A helical minibinder against a Weissella chemotaxis protein

The starting design is a 94-residue minibinder that lays two helices against a largely helical chemotaxis protein from Weissella. All structures and outcomes described here are computed, and none has been measured experimentally.

Target sequence: MVKNKFGNPQQYAMQLSEIVQKTEEIGTNVAPFFAKLEEAMQADKLAEMPKNEFQEIAAEFDETVEAYEETITRMKQLKAPVRVMGTHQSMMTTYREYVDATRQMAESLDVTKQEIAQPAFGESEVAQEDLMDKFTAQINRILTSVL

Starting design: RRRSSSSRRRRARIRMILLILPMFLTLLRMLIDSPDADEAIERLEDMAEDLAEDAIEDLKDDDDDDDDDEEEEEIREARKQVREAIDRIMERRR

In silico complex, binder last:
């Protein structure tokens, strides 16, 4: 194939590795905003946060959801080798659930009142952590098999 | 008593980076004999550098946690191994 310079498993592994790097980049970009929000929540000072700062955090959470949705679109275009097809499909489900949990968290921020809706925020937090651990294990299993 | 959520998220990113950096080494080894792989090698090098830099910056931002030194050393070692593999590949291709 003129545009395919790798064997199918190698091309898949490279493309999947790019998805993982992008996922890490998105998490790194949002991390300082999450830390600011967490600090204010734990100090019971959400209402004292400057309005523009709360708005910025909410906007960054929304942009994070959008970035993960773009990543899922790229991930749907991958052609997994037969020997990892089952794990690949499970990983797709895990990633979708992770993005949904990320959206749940973003939606729990009430910018007007400067409040956070519970239990939605807490449930989304636990889900994101569990699902990212699961995704990482699935990536390890897939890449170990194809590389 | 338990680490904050921000700390747990940071550690999860570090674990993911430690997993993927050795896989880049394997991909580099697969590319060593391909004359058309220069762009893929460059992309792998760029991704590995970005991942390692992100992890190290995360560890620096958590100054109050003594246990992060072991994770930082693991990241530095993984980055070193990827760089050495890239250097070997570039030498063999000259």
């Amino acid at each position: 194939m003129v545009k395919n310079k790798f064997g199918n498993p190698q091309q898949y592994a490279m493309q999947l590795s790019e998805i993982v790097q992008k996922t890490e980049e998105i998490g790194t970009n949002v991390a300082p905003f999450f830390a600011k929000l967490e600090e204010a929540m734990q100090a019971d000072k959400l209402a004292e946060m400057p309005k523009n700062e709360f708005q910025e955090i909410a906007a960054e959470f929304d942009e994070t959801v959008e970035a993960y949705e773009e990543t899922i679109t790229r991930m749907k275009q991958l052609k997994a080798p037969v020997r990892v097809m089952g794990t690949h499909q499970s990983m797709m489900t895990t990633y979708r659930e992770y993005v949904d949990a990320t959206r749940q968290m973003a939606e729990s921020l009430d910018v007007t009142k400067q409040e956070i809706a519970q239990p939605a925020f807490g449930e989304s937090e636990v889900a994101q952590e569990d699902l990212m651990d699961k995704f990482t294990a699935q990536i390890n299993r897939i890449l170990t098999s194809v590389l | 008593r338990r680490r904050s959520s921000s700390s747990r998220r940071r550690r999860a990113r570090i674990r993911m980076i430690l997993l993927i950096l050795p896989m880049f080494l394997t991909l580099l080894r697969m590319l060593i004999d391909s004359p058309d792989a220069d762009e893929a090698i460059e992309r792998l090098e760029d991704m590995a550098e970005d991942l390692a830099e992100d992890a190290i910056e995360d560890l620096k931002d958590d100054d109050d946690d003594d246990d992060d030194d072991e994770e930082e050393e693991e990241i530095r070692e993984a980055r070193k191994q990827v760089r050495e593999a890239i250097d070997r590949i570039m030498e063999r291709r000259r």

The binder's first helix begins with serines and arginines that meet target Phe34, Glu38, Glu125, Gln128 and Glu129. It continues with hydrophobic side chains resting on target Met14, Val20, Leu143 and Leu147, among others. The second helix lies along target Met14, Glu18, Gln21 and Glu24. Each variant mutates the binder and is compared with the baseline, the best design up to that point.

1. With lysine in place of Arg15, isoleucine in place of Leu19 and isoleucine in place of Met23, the variant ranks higher and becomes the baseline. In the first helix, Ile19 still touches target Asn140, and Ile23 still meets target Leu143 and Leu147. Lys15 gives up the salt bridge to target Asp133, which thus appears dispensable. The branched side chains may fit better, but their effects are not separated here.

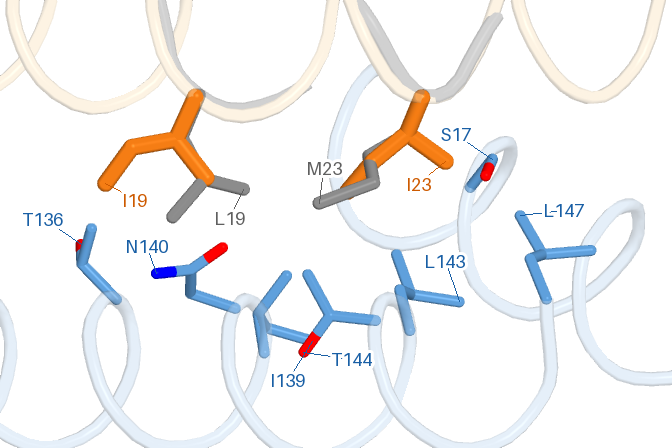
Isoleucines in place of binder Leu19 and Met23 near target Asn140, Leu143 and Leu147, with old side chains gray, new ones orange and target residues blue. These views use one predicted model apiece and draw its polar contacts as dashes; the text follows the consensus of the predictions, so the two can differ.

2. Proline in place of Arg9 is predicted to weaken binding greatly. The arginine lies against target Phe34 and hydrogen-bonds to target Gln128, whereas the variant has no reliable placement. Proline cannot supply that bond and probably distorts the first helix as well.

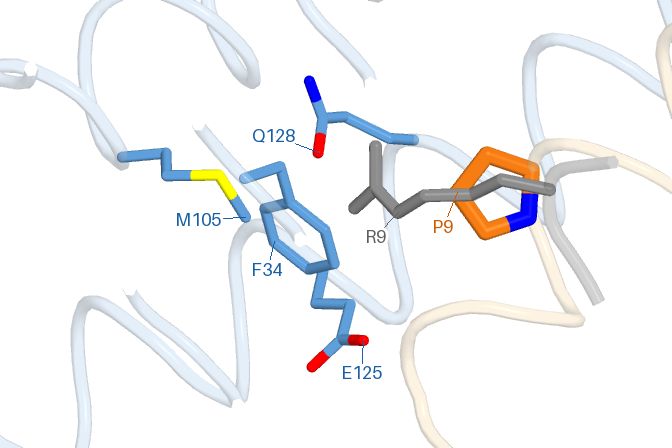
Proline in place of binder Arg9, with target Phe34, Glu125 and Gln128.

3. Phenylalanine in place of Ile17, methionine in place of Ala40 and isoleucines in place of Leu44 and Leu51 make the modelled interaction weaker. On the second helix, Met40 reaches target Phe6 and Met14, and Ile44 stays on Met14. Positions 17 and 51, however, both lose touch with target Glu24, which may outweigh the added packing.

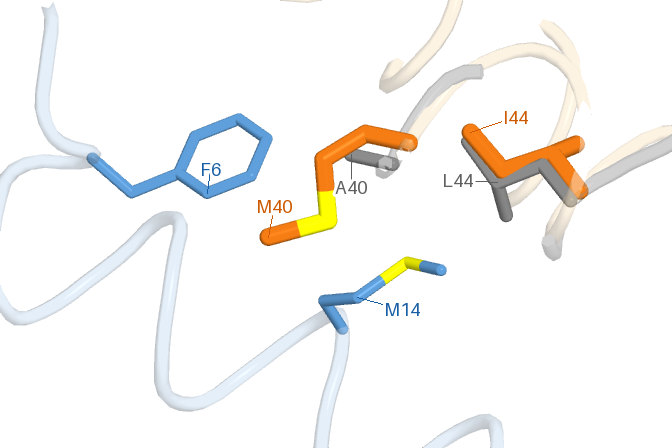
Methionine in place of binder Ala40 and isoleucine in place of Leu44, with target Phe6 and Met14.

4. A variant with methionine in place of Ser4, glutamine in place of Arg9, phenylalanine in place of Leu31 and glutamate in place of Arg43 is far less likely to bind, by the model. Its position on the target is uncertain. Losing Arg9 again is one plausible cause. Another is the charge reversal at position 43, which replaces the salt-bridge partner of target Glu18 with a group that should repel it.

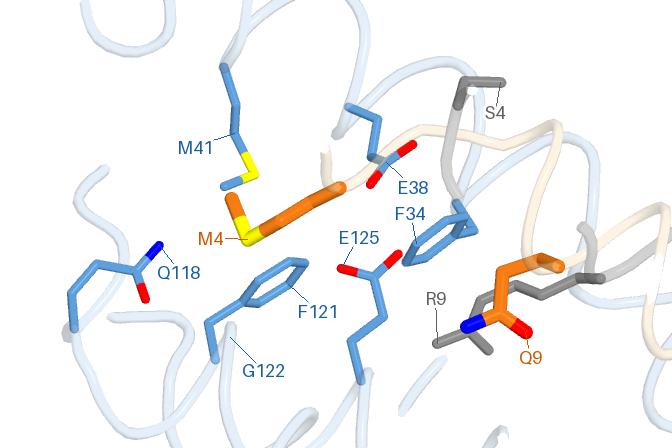
Glutamine in place of binder Arg9 and methionine in place of Ser4, with target Phe34, Glu38 and Glu125.

5. Isoleucine in place of Arg8, glutamine in place of Met16 and methionine in place of Ile17 sharply reduce predicted binding, leaving no dependable pose. In the baseline, Arg8 pairs with target Glu129, Met16 covers target Val20 and Met132, and Ile17 touches target Glu24. Removing a charge pair and putting an amide on a hydrophobic patch could each be costly.

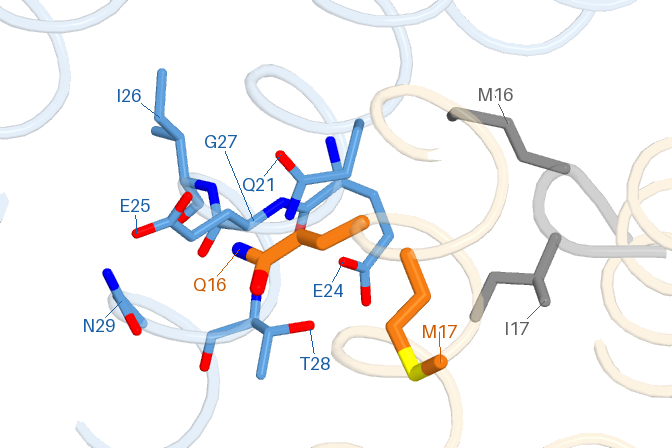
Glutamine in place of binder Met16 and methionine in place of Ile17, laid onto the earlier design's pose near target Gln21, Glu24 and Thr28.

6. Leucine in place of Met16 is predicted to strengthen binding and is carried forward. The side chain stays on target Val20 and exchanges target Met132 for Thr136. Leucine is hydrophobic, favors helices and is less flexible than methionine, so it may settle into this patch more readily.

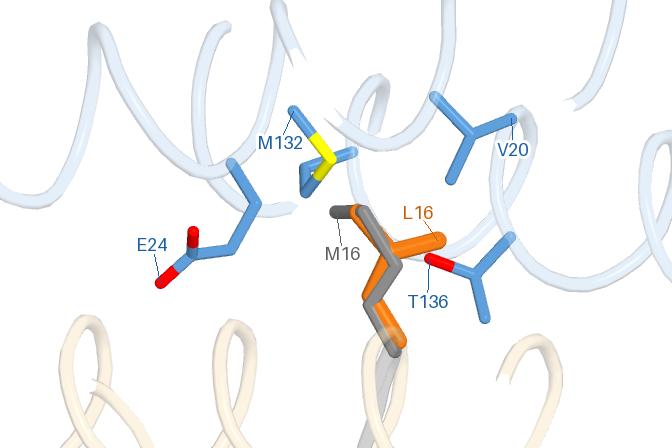
Leucine in place of binder Met16, with target Val20, Met132 and Thr136.

7. With arginine in place of Ser6, the design ranks lower. Arginine keeps the backbone hydrogen bond to target Glu38 and adds packing against target Phe34 and Ala35, but serine's side-chain bond to Glu38 disappears and no salt bridge replaces it. A short hydroxyl seems better placed to meet this carboxylate at the start of the helix.

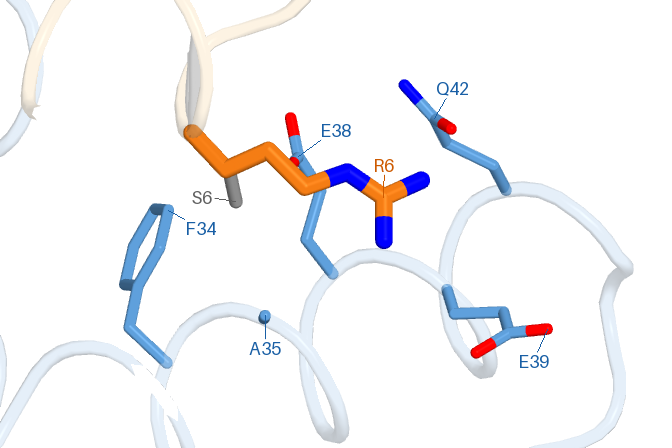
Arginine in place of binder Ser6, with target Phe34, Ala35 and Glu38.

8. The modelled interaction gets much weaker with proline in place of Leu16, phenylalanine in place of Leu44, serine in place of Asp50 and glutamine in place of Asp54. No trustworthy pose emerges. Proline probably disrupts the first helix where leucine meets target Val20 and Thr136, and phenylalanine may crowd target Met14. Any benefit from removing Asp54's charge beside target Glu24 is hidden.

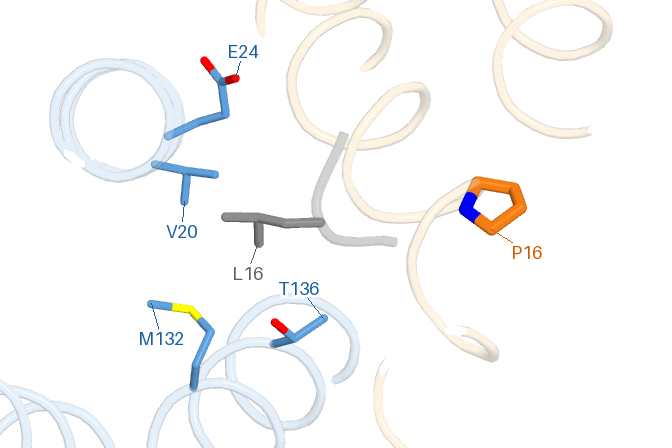
Proline in place of binder Leu16, laid onto the earlier design's pose near target Val20 and Thr136.

9. Methionine in place of Ile20, lysine in place of Arg43 and arginine in place of Leu51 rank far lower, and the model cannot place the binder with confidence. The baseline residues contact target Ser17 and Val20, Met14 and Glu18, and Gln21 and Glu24, respectively. Although the first two mutations preserve chemical character, they alter shape, and the third puts a charge at a packing position. The cause remains unresolved.

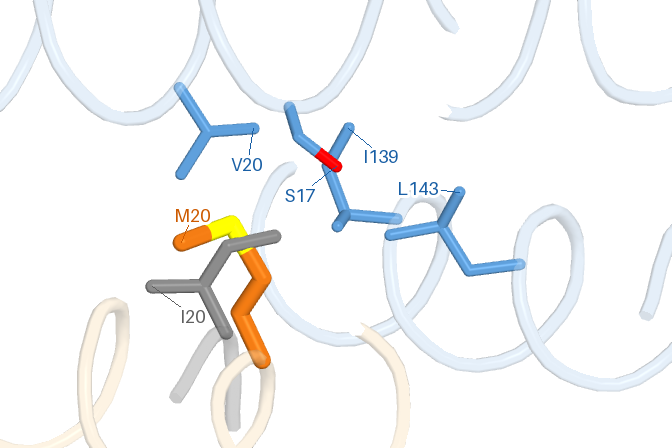
Methionine in place of binder Ile20, with target Ser17, Val20, Ile139 and Leu143.

10. Combining arginine in place of Ser6, isoleucine in place of Leu27 and valine in place of Leu44 makes binding much less likely, by the model. The pose is again unreliable. Arg6 is already unfavorable alone, and the shorter valine may cover target Met14 poorly. The effect at position 27, where leucine touches target Ala13, Met14 and Leu147, cannot be separated from these.

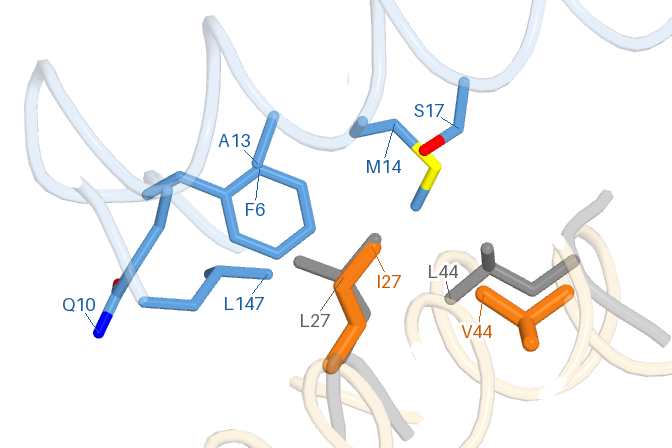
Isoleucine in place of binder Leu27 and valine in place of Leu44, with target Ala13, Met14 and Leu147.

11. Predicted binding falls steeply with leucine in place of Ile20, methionine in place of Ile23, threonine in place of Leu31 and phenylalanine in place of Leu44. The first three positions keep their target partners, but Phe44 no longer rests steadily on target Met14. Binder Phe24 and Met30 also lose target Ser17 and Leu147, respectively, suggesting a looser fit along this stretch.

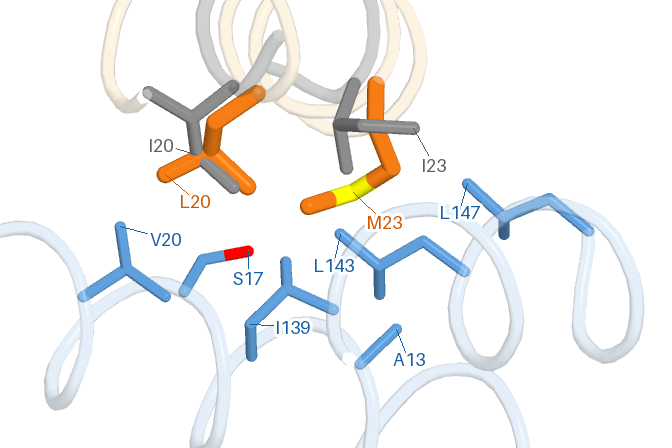
Leucine in place of binder Ile20 and methionine in place of Ile23, with target Ser17, Val20, Leu143 and Leu147.

12. With serine in place of Arg1, valine in place of Thr26, isoleucine in place of Leu27 and leucine in place of Asp62, predicted binding is improved, and this variant becomes the baseline. Val26 stays on target Leu147, offering a methyl group where threonine has a hydroxyl, which plausibly suits that nonpolar partner. Ile27 keeps leucine's contacts, so it is tolerated in this setting. Positions 1 and 62 make no lasting target contact. Binder Arg13 gains a hydrogen bond to target Thr28 while some packing elsewhere is lost, and no single mutation can be credited.

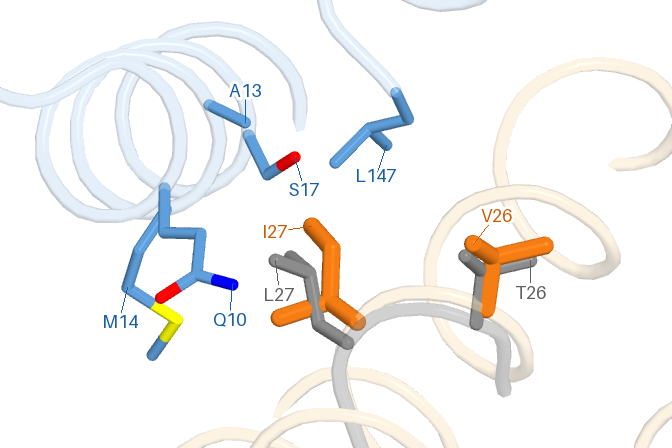
Valine in place of binder Thr26 and isoleucine in place of Leu27, with target Ala13, Met14 and Leu147.

13. Tyrosines in place of Ser6 and Ala40, together with serine in place of Asp50, are predicted to weaken binding. Tyr40 reaches target Phe6 and Met14, while position 50 still only grazes target Gln21. Like arginine before it, Tyr6 leans on target Phe34 and Ala35 but forfeits the side-chain bond to Glu38. The extra packing apparently does not compensate.

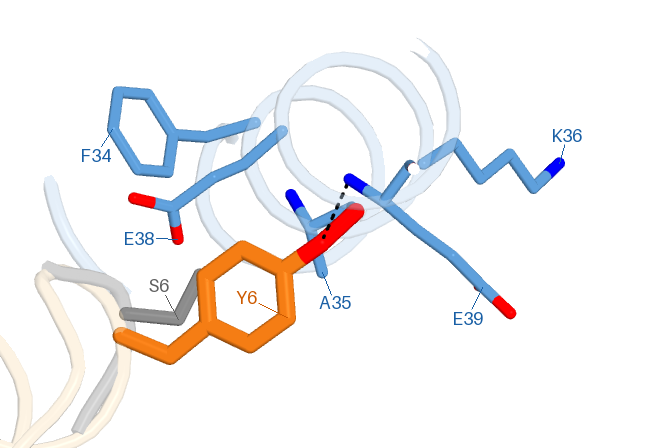
Tyrosine in place of binder Ser6, with target Phe34, Ala35 and Glu38.

14. Methionine in place of Arg10 ranks much lower. Arginine only brushes target Ala35, methionine has no persistent partner, and binder Arg43 loses its packing against target Met14. These small shifts do not explain so large a drop, though losing positive charge near an acidic surface may contribute.

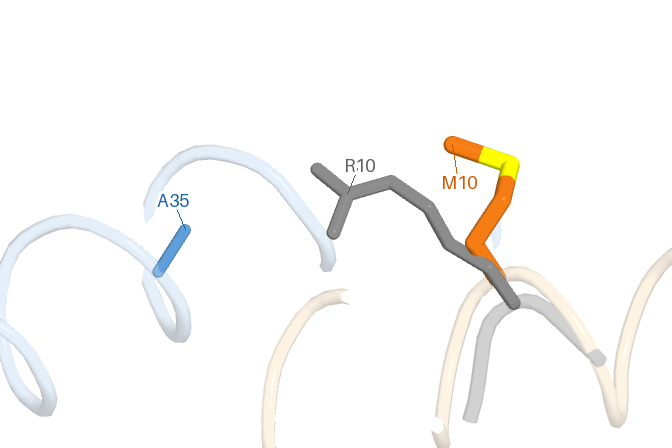
Methionine in place of binder Arg10, with target Ala35.

15. Leucine in place of Arg13 makes the modelled interaction far weaker. Arginine lies across target Gly27 and Thr28 and hydrogen-bonds to the latter. Leucine keeps Gly27 but loses Thr28 and meets target Glu24, while binder Ser5 loses its bond to target Glu129. This site appears to need a long side chain with a polar tip.

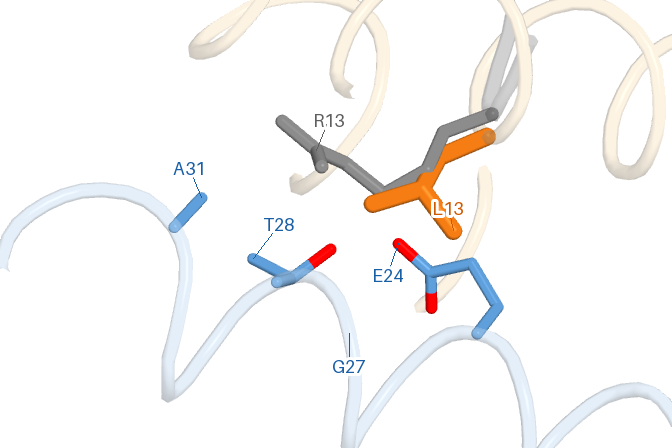
Leucine in place of binder Arg13, with target Glu24, Gly27 and Thr28.

16. Leucine in place of Ile19, restoring the starting residue, greatly reduces predicted binding. Leucine keeps target Asn140 and even adds Ile139, so the contacts do not account for the result. The reversal does show that the model prefers isoleucine here in this baseline, perhaps for its shape.

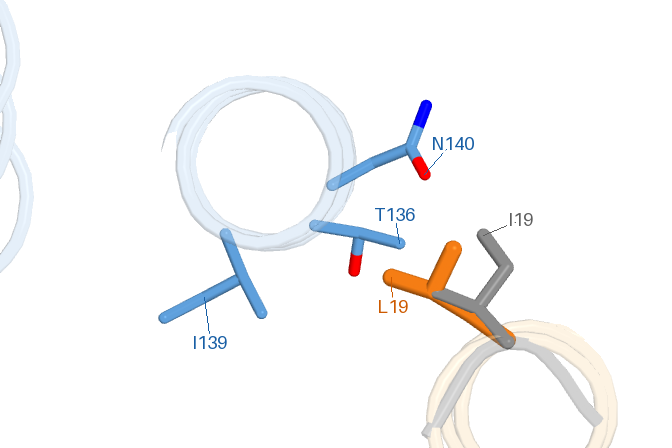
Leucine in place of binder Ile19, with target Thr136, Ile139 and Asn140.

17. With aspartate in place of Met47, the binder is far less likely to bind, by the model. Methionine extends from the second helix across target Glu18 and Gln21. Aspartate gains a hydrogen bond to Gln21 but loses Glu18, probably because it is short and carries the same charge as that glutamate.

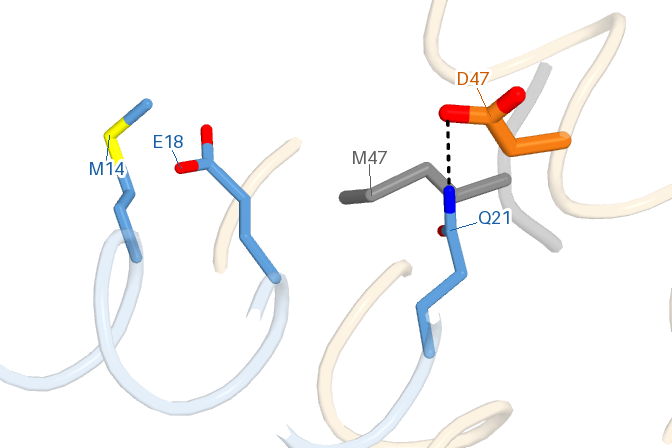
Aspartate in place of binder Met47, with target Met14, Glu18 and Gln21.

The best design overall is variant 12, which also retains the mutations of variants 1 and 6. It ranks far above the starting design and has a confidently predicted interface.

Final design: SRRSSSSRRRRARIKLILIILPIFLVILRMLIDSPDADEAIERLEDMAEDLAEDAIEDLKDLDDDDDDDEEEEEIREARKQVREAIDRIMERRR

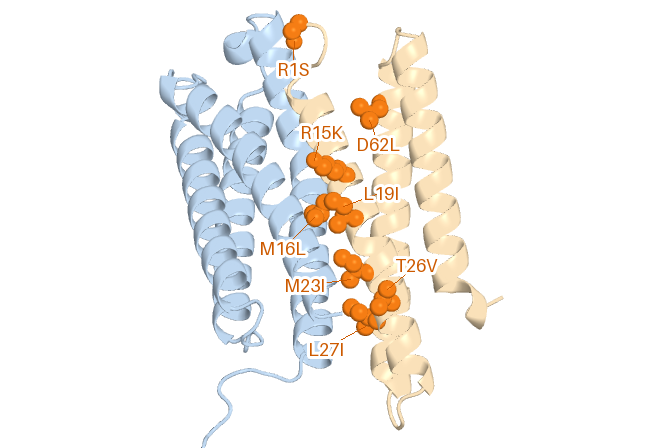
The whole final complex, with the target pale blue, the binder pale orange and side chains that differ from the start as orange spheres.

The predictions favor a first helix that begins with hydrogen-bonding and positively charged side chains. Binder Ser5 and Ser6 engage target Glu38, Arg8 pairs with target Glu129, and Arg9 and Arg13 combine packing with bonds to target Gln128 and Thr28. Arg10 is also preferred, for unclear reasons. Farther along, the model favors aliphatic residues: Leu16 and Ile20 on target Val20, Ile19 on Asn140, Ile23 on Leu143, and Val26 and Ile27 on Leu147. On the second helix it retains Arg43 opposite target Glu18, Leu44 on Met14, and hydrophobic Met47 and Leu51 along Gln21. Support for several of these positions comes only from combined mutations.

The predictions disfavor proline within the first helix, bulky residues at position 6, nonpolar replacements for Arg10 or Arg13, and negative charge near target Glu18. Additional contacts alone do not ensure stronger predicted binding, and even exchanging isoleucine for leucine can matter greatly.